Engineer: The target is an anti-sigma factor antagonist from Streptomycetaceae.

Target sequence: MRTFHVGVTERPDRTVVTLTGELDSDTCPRVTRVTDTVSLTGRTLGLDLSGVSFMDSSGLNMLLVLRLRAEAENGALELYGMQEQGRRLLQLTGAGVLFSVRPALAV

Starting minibinder sequence: SEDEEDEEELEYLRGIMRALKKSVEKLKKKLKNKQDKKFLKRMFERLEESYKEAKKNPSKKEIVRAQIKLLKIIIKQLQ

Here is the predicted structure of the unmutated complex.
Amino acid sequence: MRTFHVGVTERPDRTVVTLTGELDSDTCPRVTRVTDTVSLTGRTLGLDLSGVSFMDSSGLNMLLVLRLRAEAENGALELYGMQEQGRRLLQLTGAGVLFSVRPALAV
Amino acid sequence: SEDEEDEEELEYLRGIMRALKKSVEKLKKKLKNKQDKKFLKRMFERLEESYKEAKKNPSKKEIVRAQIKLLKIIIKQLQ
């Protein structure tokens, strides 16, 4: 059984949602339930993906939906610490240009 | 019936998956990049897991279709 964790850290200018595990059809709803509680009006939503070892089509779709929502609410979506598998998925699908991908957050 | 329709669609998807497995194995032998081989292998394994879930819950058929579509894109780009 795969473990999955969603954590939230509020910062003055952004909310950081930290994910650990794999992003798939079973885990993405847990992320969405958390991100639905976050206001993006004029704020950045940061997703810390440094603990995400794998994502599939469900994970990619979740990111695309969050990007669209951030635009609609005049906020921003930033992705931190994406691992090699996720970066390759974005590259091969051509979706990388849609996201702000940044280095892992400092501890 | 809806149950028979679901089973027919799942069998159809399984047929596509068998063809994709052959393509994946063929491409893996051609690939020089070890990380791309690992990536392709893991993506196909996830498709197989999604299919098993859809057999238990046929409403998850659309997840299998999405994974098939994604895998086809990946295979095309890695060729």
């Amino acid at each position: 059984m795969r473990t999955f964790h969603v954590g939230v850290t509020e910062r003055p200018d952004r909310t950081v949602v930290t994910l650990t595990g794999e992003l798939d059809s079973d885990t993405c709803p847990r992320v969405t339930r958390v991100t639905d509680t976050v206001s993006l009006t004029g704020r950045t939503l940061g997703l810390d993906l440094s603990g995400v070892s794998f994502m599939d089509s469900s994970g990619l779709n979740m990111l695309l939906v969050l990007r669209l929502r951030a635009e609609a609410e005049n906020g921003a979506l930033e992705l931190y610490g994406m691992q090699e598998q996720g970066r390759r998925l974005l590259q091969l699908t051509g979706a990388g240009v849609l996201f702000s991908v940044r280095p892992a957050l400092a501890v | 019936s809806e149950d028979e329709e679901d089973e027919e669609e799942l069998e159809y998807l399984r047929g596509i998956m068998r063809a994709l497995k052959k393509s994946v194995e063929k491409l893996k032998k051609k690939l020089k990049n070890k990380q791309d081989k690992k990536f392709l292998k893991r993506m196909f394994e996830r498709l197989e897991e999604s299919y098993k879930e859809a057999k238990k819950n046929p409403s998850k058929k659309e997840i299998v279709r999405a994974q098939i579509k994604l895998l086809k894109i990946i295979i095309k780009q890695l060729q």

Analyst: All structures and binding effects here are model predictions, and experiments might show something different.

Engineer: What does M43Q, in the binder's second helix, do?

Analyst: It gives a large predicted loss. M43 rests against target F54, whereas the glutamine variant has no reliable placement on the target. The two side chains are similar in length, so the likely cost is putting a polar amide against a hydrophobic ring.

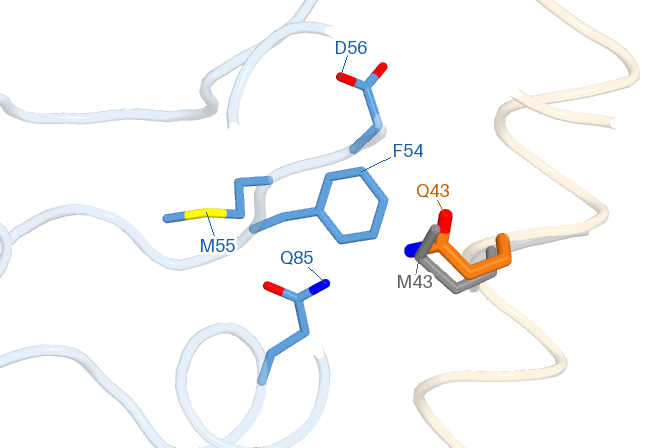
M43Q overlaid on the earlier pose, with the old side chain gray, the new one orange, and target F54, M55, D56 and Q85 blue. Throughout, dashed lines are the polar contacts of just the one model drawn; the text follows the consensus of the predictions, so the two can differ.

Engineer: What about F39I, a turn earlier?

Analyst: That variant scores far below the running best. F39 lies against target Q85, R88, L89 and L92, and with isoleucine the binding arrangement becomes uncertain. Isoleucine is still hydrophobic, but its shorter, branched shape probably cannot span the patch as a flat ring does.

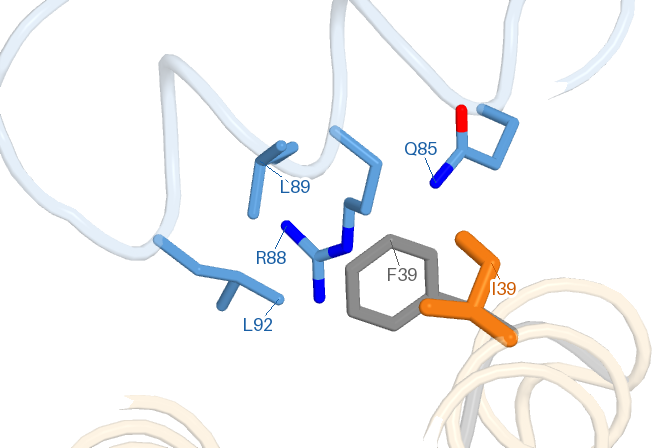
F39I on the earlier pose, beside target Q85, R88, L89 and L92.

Engineer: And R42V, on the same helix?

Analyst: It is predicted to weaken binding greatly. R42 forms a salt bridge with target E22 and leans on F54, despite the like charge of target R2 nearby. The variant has no dependable pose, plausibly because valine lacks both the charge and the reach for those contacts.

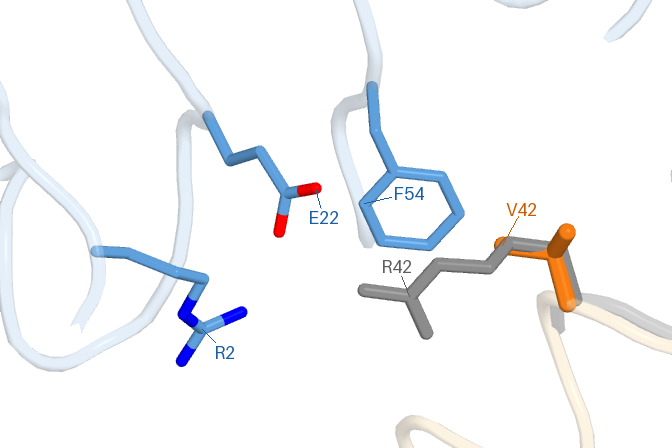
R42V on the earlier pose, with target R2, E22 and F54.

Engineer: How does L70Y fare in the third helix?

Analyst: It is a much poorer predicted binder. L70 fits against target S57 and L89, while the variant cannot be placed with confidence. A rigid ring tipped with a hydroxyl may be too bulky for that space.

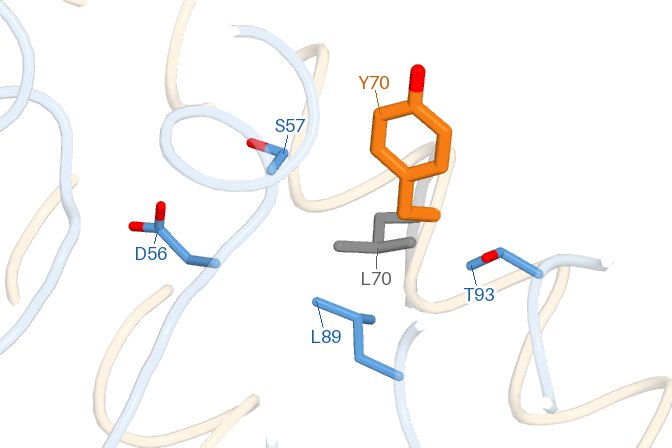
L70Y overlaid on the earlier pose, near target D56, S57, L89 and T93.

Engineer: What happens with L78F, near the binder's C-terminus?

Analyst: The mutation is computed to be strongly unfavorable. L78 meets target L92 in a leucine-to-leucine contact, and phenylalanine leaves no well-defined complex. Hydrophobic character alone is apparently not enough here.

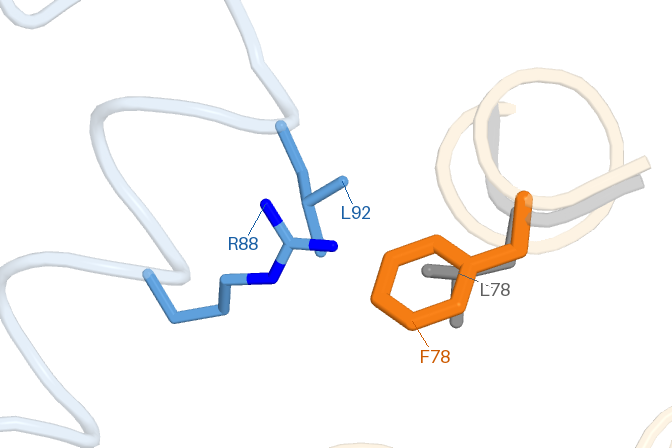
L78F on the earlier pose, beside target R88 and L92.

Engineer: And K60Y, early in the third helix?

Analyst: That brings a large predicted loss. K60 makes a salt bridge with target D26, which neutral tyrosine cannot do. Losing the charge or adding the ring could be responsible, but the variant's position is too uncertain to tell.

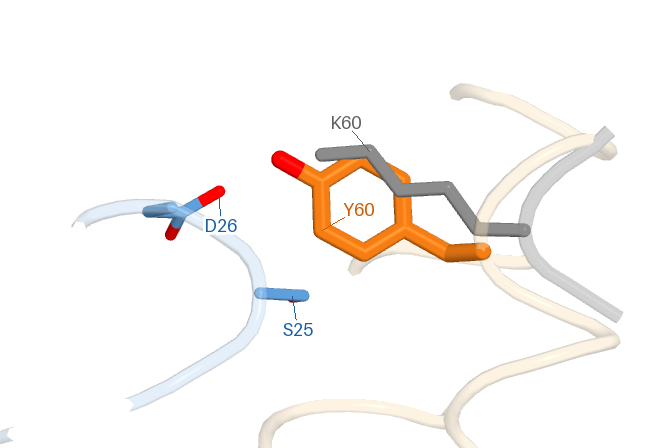
K60Y on the earlier pose, with target S25 and D26.

Engineer: How does R42M compare with the running best?

Analyst: It scores far below it, with no trustworthy binding geometry. Methionine is long enough that it might imitate arginine's contact with target F54, but it cannot form a salt bridge with target E22. Together with valine, this suggests that the positive end of the side chain matters.

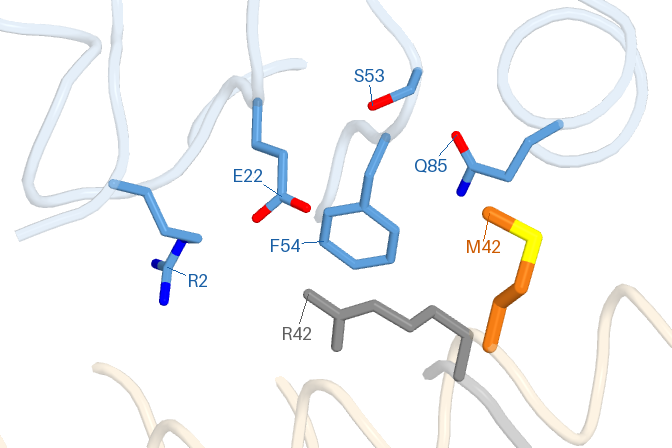
Close-up of R42M with target R2, E22, S53, F54 and Q85.

Engineer: What does Q67Y do in the third helix?

Analyst: It is predicted to weaken binding sharply. Q67 sits against target D56 and hydrogen-bonds to both D56 and S57, including the serine's backbone. The variant's pose is unresolved. Glutamine's compact amide can donate and accept hydrogen bonds in a geometry that tyrosine probably cannot reproduce.

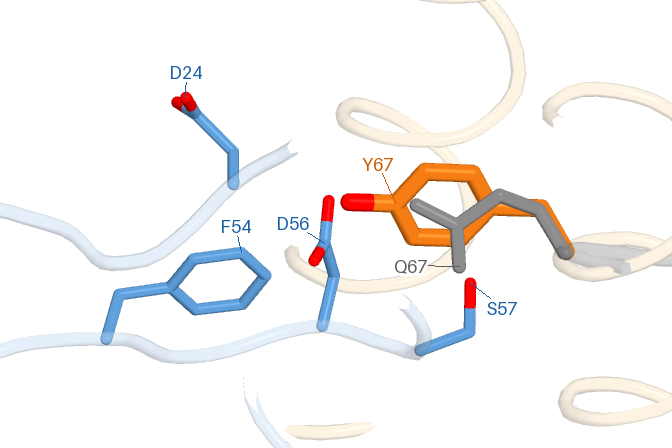
Q67Y overlaid on the earlier pose, near target D24, F54, D56 and S57.

Engineer: What about K37E, in the second helix?

Analyst: This is a predicted gain, and the variant replaces the starting design as the running best. Neither lysine nor glutamate makes a lasting contact with the target, so the contacts do not explain it. Reversing a charge in this lysine-rich stretch might ease repulsion within the binder, but that is conjecture.

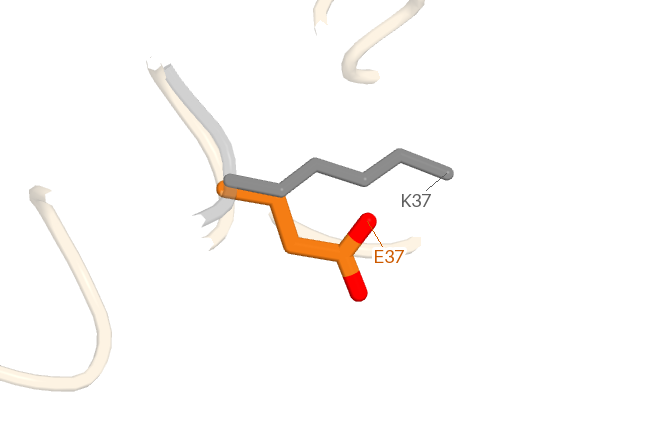
Close-up of K37E, with no target residue near enough to be drawn.

Engineer: With K37E carried forward, what does L78N do?

Analyst: It makes a far poorer predicted binder. Leucine still touches target L92 in the running best, but the asparagine variant has no reliable placement. A small polar amide is presumably a poor partner for that hydrocarbon side chain.

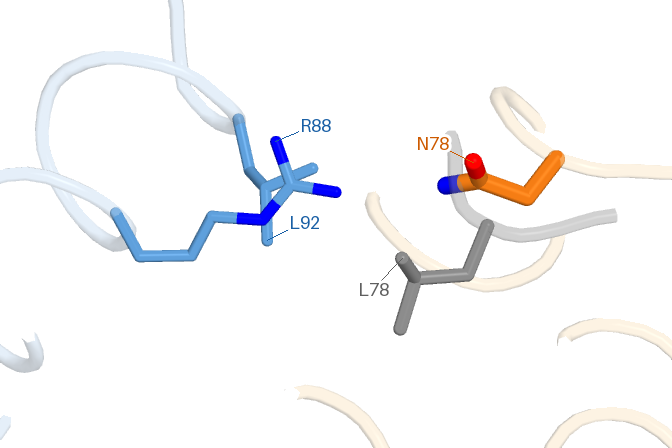
L78N on the earlier pose, beside target R88 and L92.

Engineer: And M43Q on this new background?

Analyst: Again the predicted loss is large. Here M43 contacts target D56 as well as F54, and glutamine once more leaves the complex ill-defined. The apparent need for a nonpolar side chain holds with either charge at binder position 37.

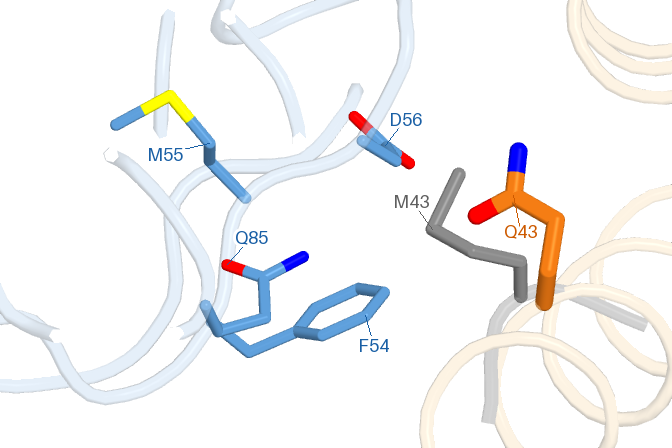
M43Q on the earlier pose, with target F54, M55, D56 and Q85.

Engineer: How does Q35P fare, near the start of the second helix?

Analyst: Predicted binding is about unchanged, so the running best keeps glutamine. Q35 rests against target E84, which proline only grazes, suggesting that this contact contributes little. Proline often disrupts helices, but it is more easily accommodated in their first turn, which may be why it is tolerated.

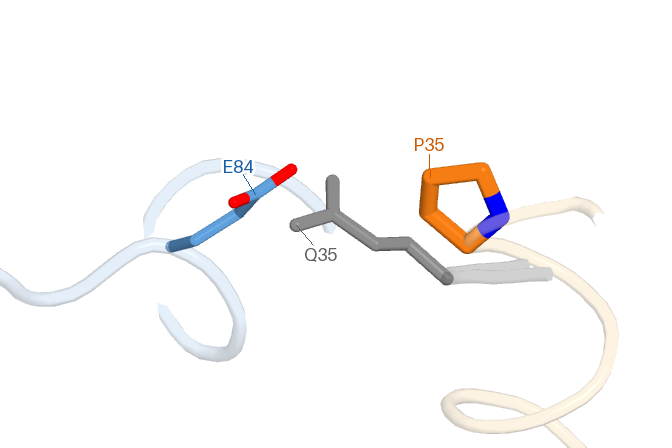
Close-up of Q35P beside target E84.

Engineer: What happens with K60R?

Analyst: It scores below the running best and is not kept. In this background K60 only brushes target D26, while arginine forms a salt bridge with it, and binder R42 gains a hydrogen bond to the backbone of target S53. However, binder R46 and Q67 both lose their close fit against target D56, and Q67 loses its hydrogen bond to the backbone of target S57. Those central losses seem to outweigh the new interactions.

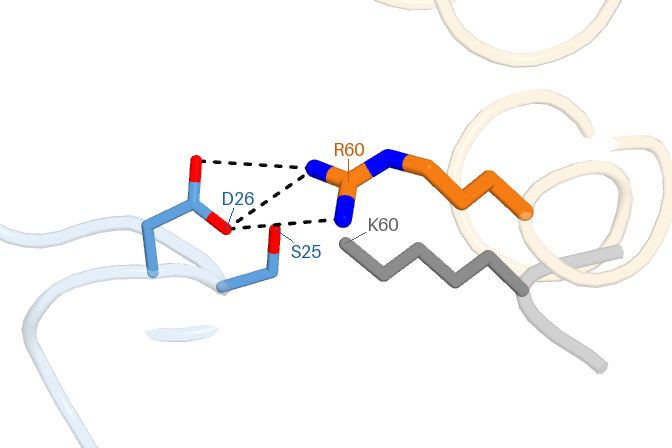
Close-up of K60R with target S25 and D26.

Engineer: What about L78T?

Analyst: It is computed to be highly unfavorable. Leucine's contact with target L92 gives way to an uncertain arrangement. Threonine is shorter, more polar and less suited to a helix. With phenylalanine and asparagine, it suggests that this position needs both leucine's shape and its hydrophobicity.

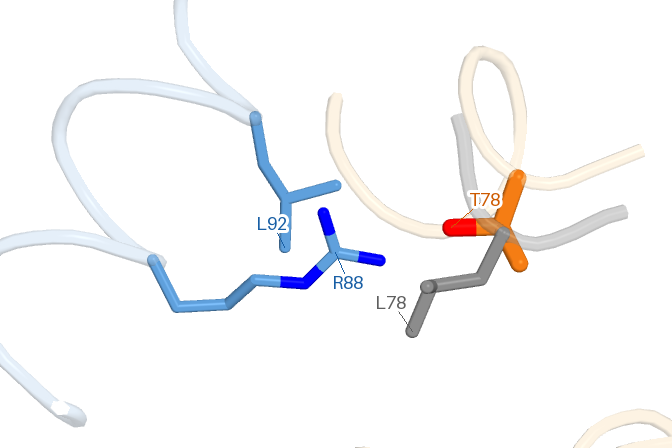
L78T overlaid on the earlier pose, near target R88 and L92.

Engineer: And E53T, late in the second helix?

Analyst: The variant scores about level with the running best and is not carried forward. Binder E53 lies near target D26, another negative charge, while threonine has no persistent target contact. Removing that pairing brings no clear benefit, so any repulsion is probably weak, perhaps screened by water.

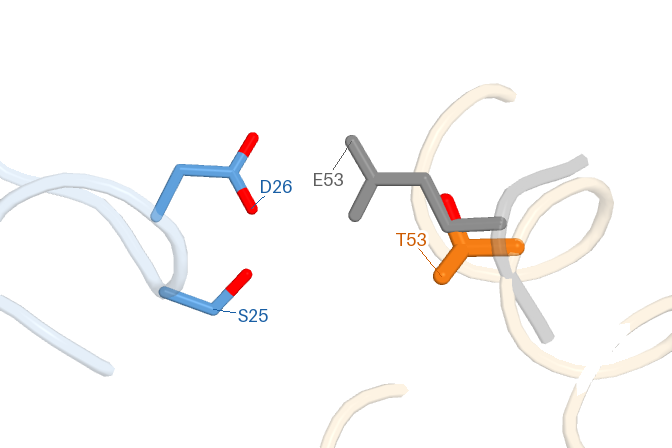
Close-up of E53T with target S25 and D26.

Engineer: What does F39Y do?

Analyst: It gives a large predicted loss. The only addition is a hydroxyl, yet the fit of F39 among target Q85, R88, L89 and L92 is replaced by an unreliable pose. The hydroxyl may crowd the site or be buried without a partner. Given the isoleucine result too, the patch appears selective for a plain aromatic ring.

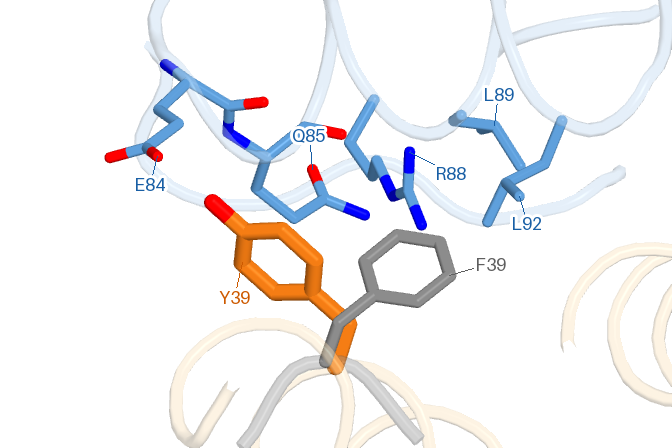
Close-up of F39Y among target E84, Q85, R88, L89 and L92.

Engineer: How does R42W fare?

Analyst: It is a much poorer predicted binder, with no settled position on the target. Arginine pairs with target E22 while lying against F54. Tryptophan offers plenty of surface for the ring but, like valine and methionine, no charge for the glutamate, which may be their shared problem.

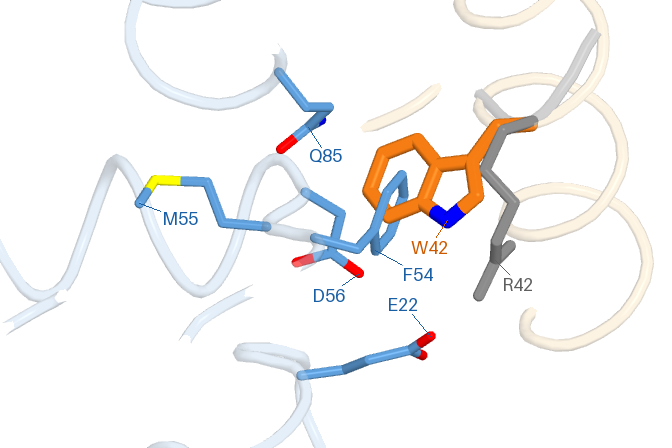
R42W on the earlier pose, with target E22, F54, M55, D56 and Q85.

Engineer: And M43F, next to it?

Analyst: That is predicted to weaken binding severely. Methionine fits against target F54 and D56, whereas the phenylalanine variant cannot be placed reliably. Since both a polar amide and a hydrophobic ring fare badly, the site probably needs a side chain that is slim and flexible as well as nonpolar.

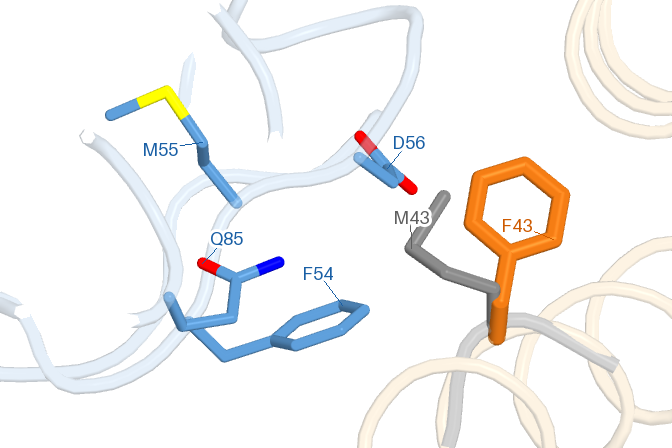
M43F on the earlier pose, beside target F54, M55, D56 and Q85.

Engineer: What about I63A, in the third helix?

Analyst: It is predicted to strengthen binding, and the variant becomes the running best. I63 rests against target S25, while alanine only skims target S25, S57 and S58. A turn away, binder Q67 gains a hydrogen bond from its own backbone to target S57 and gives up its close contact with target D56. The smaller side chain may let the helix settle more favorably against the serines.

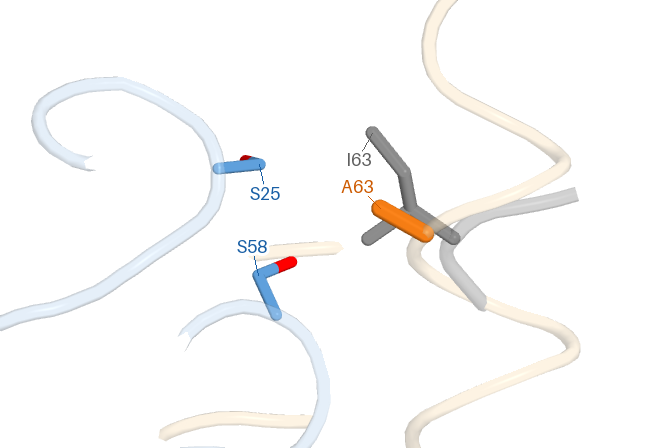
Close-up of I63A with target S25 and S58.

Engineer: Which design is best overall?

Analyst: The one carrying K37E and I63A. It is a far better predicted binder than the starting design, and its interface is modelled with confidence.

Final sequence: SEDEEDEEELEYLRGIMRALKKSVEKLKKKLKNKQDEKFLKRMFERLEESYKEAKKNPSKKEAVRAQIKLLKIIIKQLQ

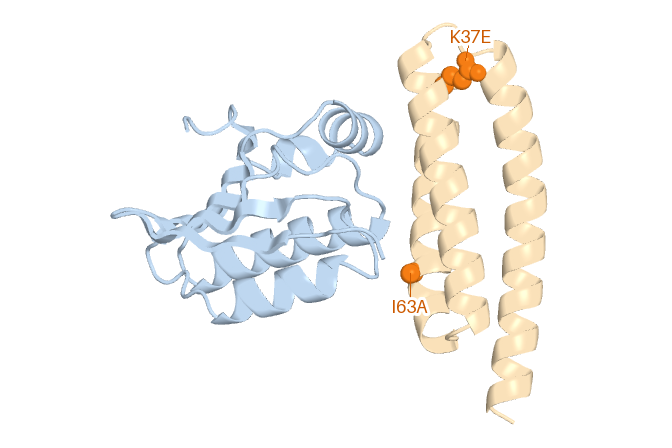
The whole final complex, with the target pale blue, the binder pale orange, and the side chains changed by K37E and I63A as orange spheres.

Engineer: So what does this target want from a binder?

Analyst: The predictions favor closely fitted hydrophobic side chains on the binder's second and third helices. F39 supplies a plain aromatic ring for the target helix bearing Q85, R88, L89 and L92, and M43 a flexible nonpolar chain for target F54. Leucines at binder positions 70 and 78 suit target L89 and L92, respectively.

Around these, they favor matched polar groups: arginine at 42 for target E22, lysine at 60 for target D26, and glutamine at 67 for target S57. The final model also has salt bridges from binder D36 to target R88, binder R46 to target D24 and D56, and binder E49 to target R2, although no variant tests them.

The favored changes lie outside the main contacts, with a small alanine at 63 and a glutamate at 37, while positions 35 and 53 each tolerate the one substitution tried. The predictions argue against new aromatic rings at 42, 43, 60, 67, 70 or 78, polar groups at 39, 43 or 78, trading the F39 ring for a branched chain, and removing the charge of R42. Even an added salt bridge can accompany a predicted loss when the contacts around target D56 and S57 suffer.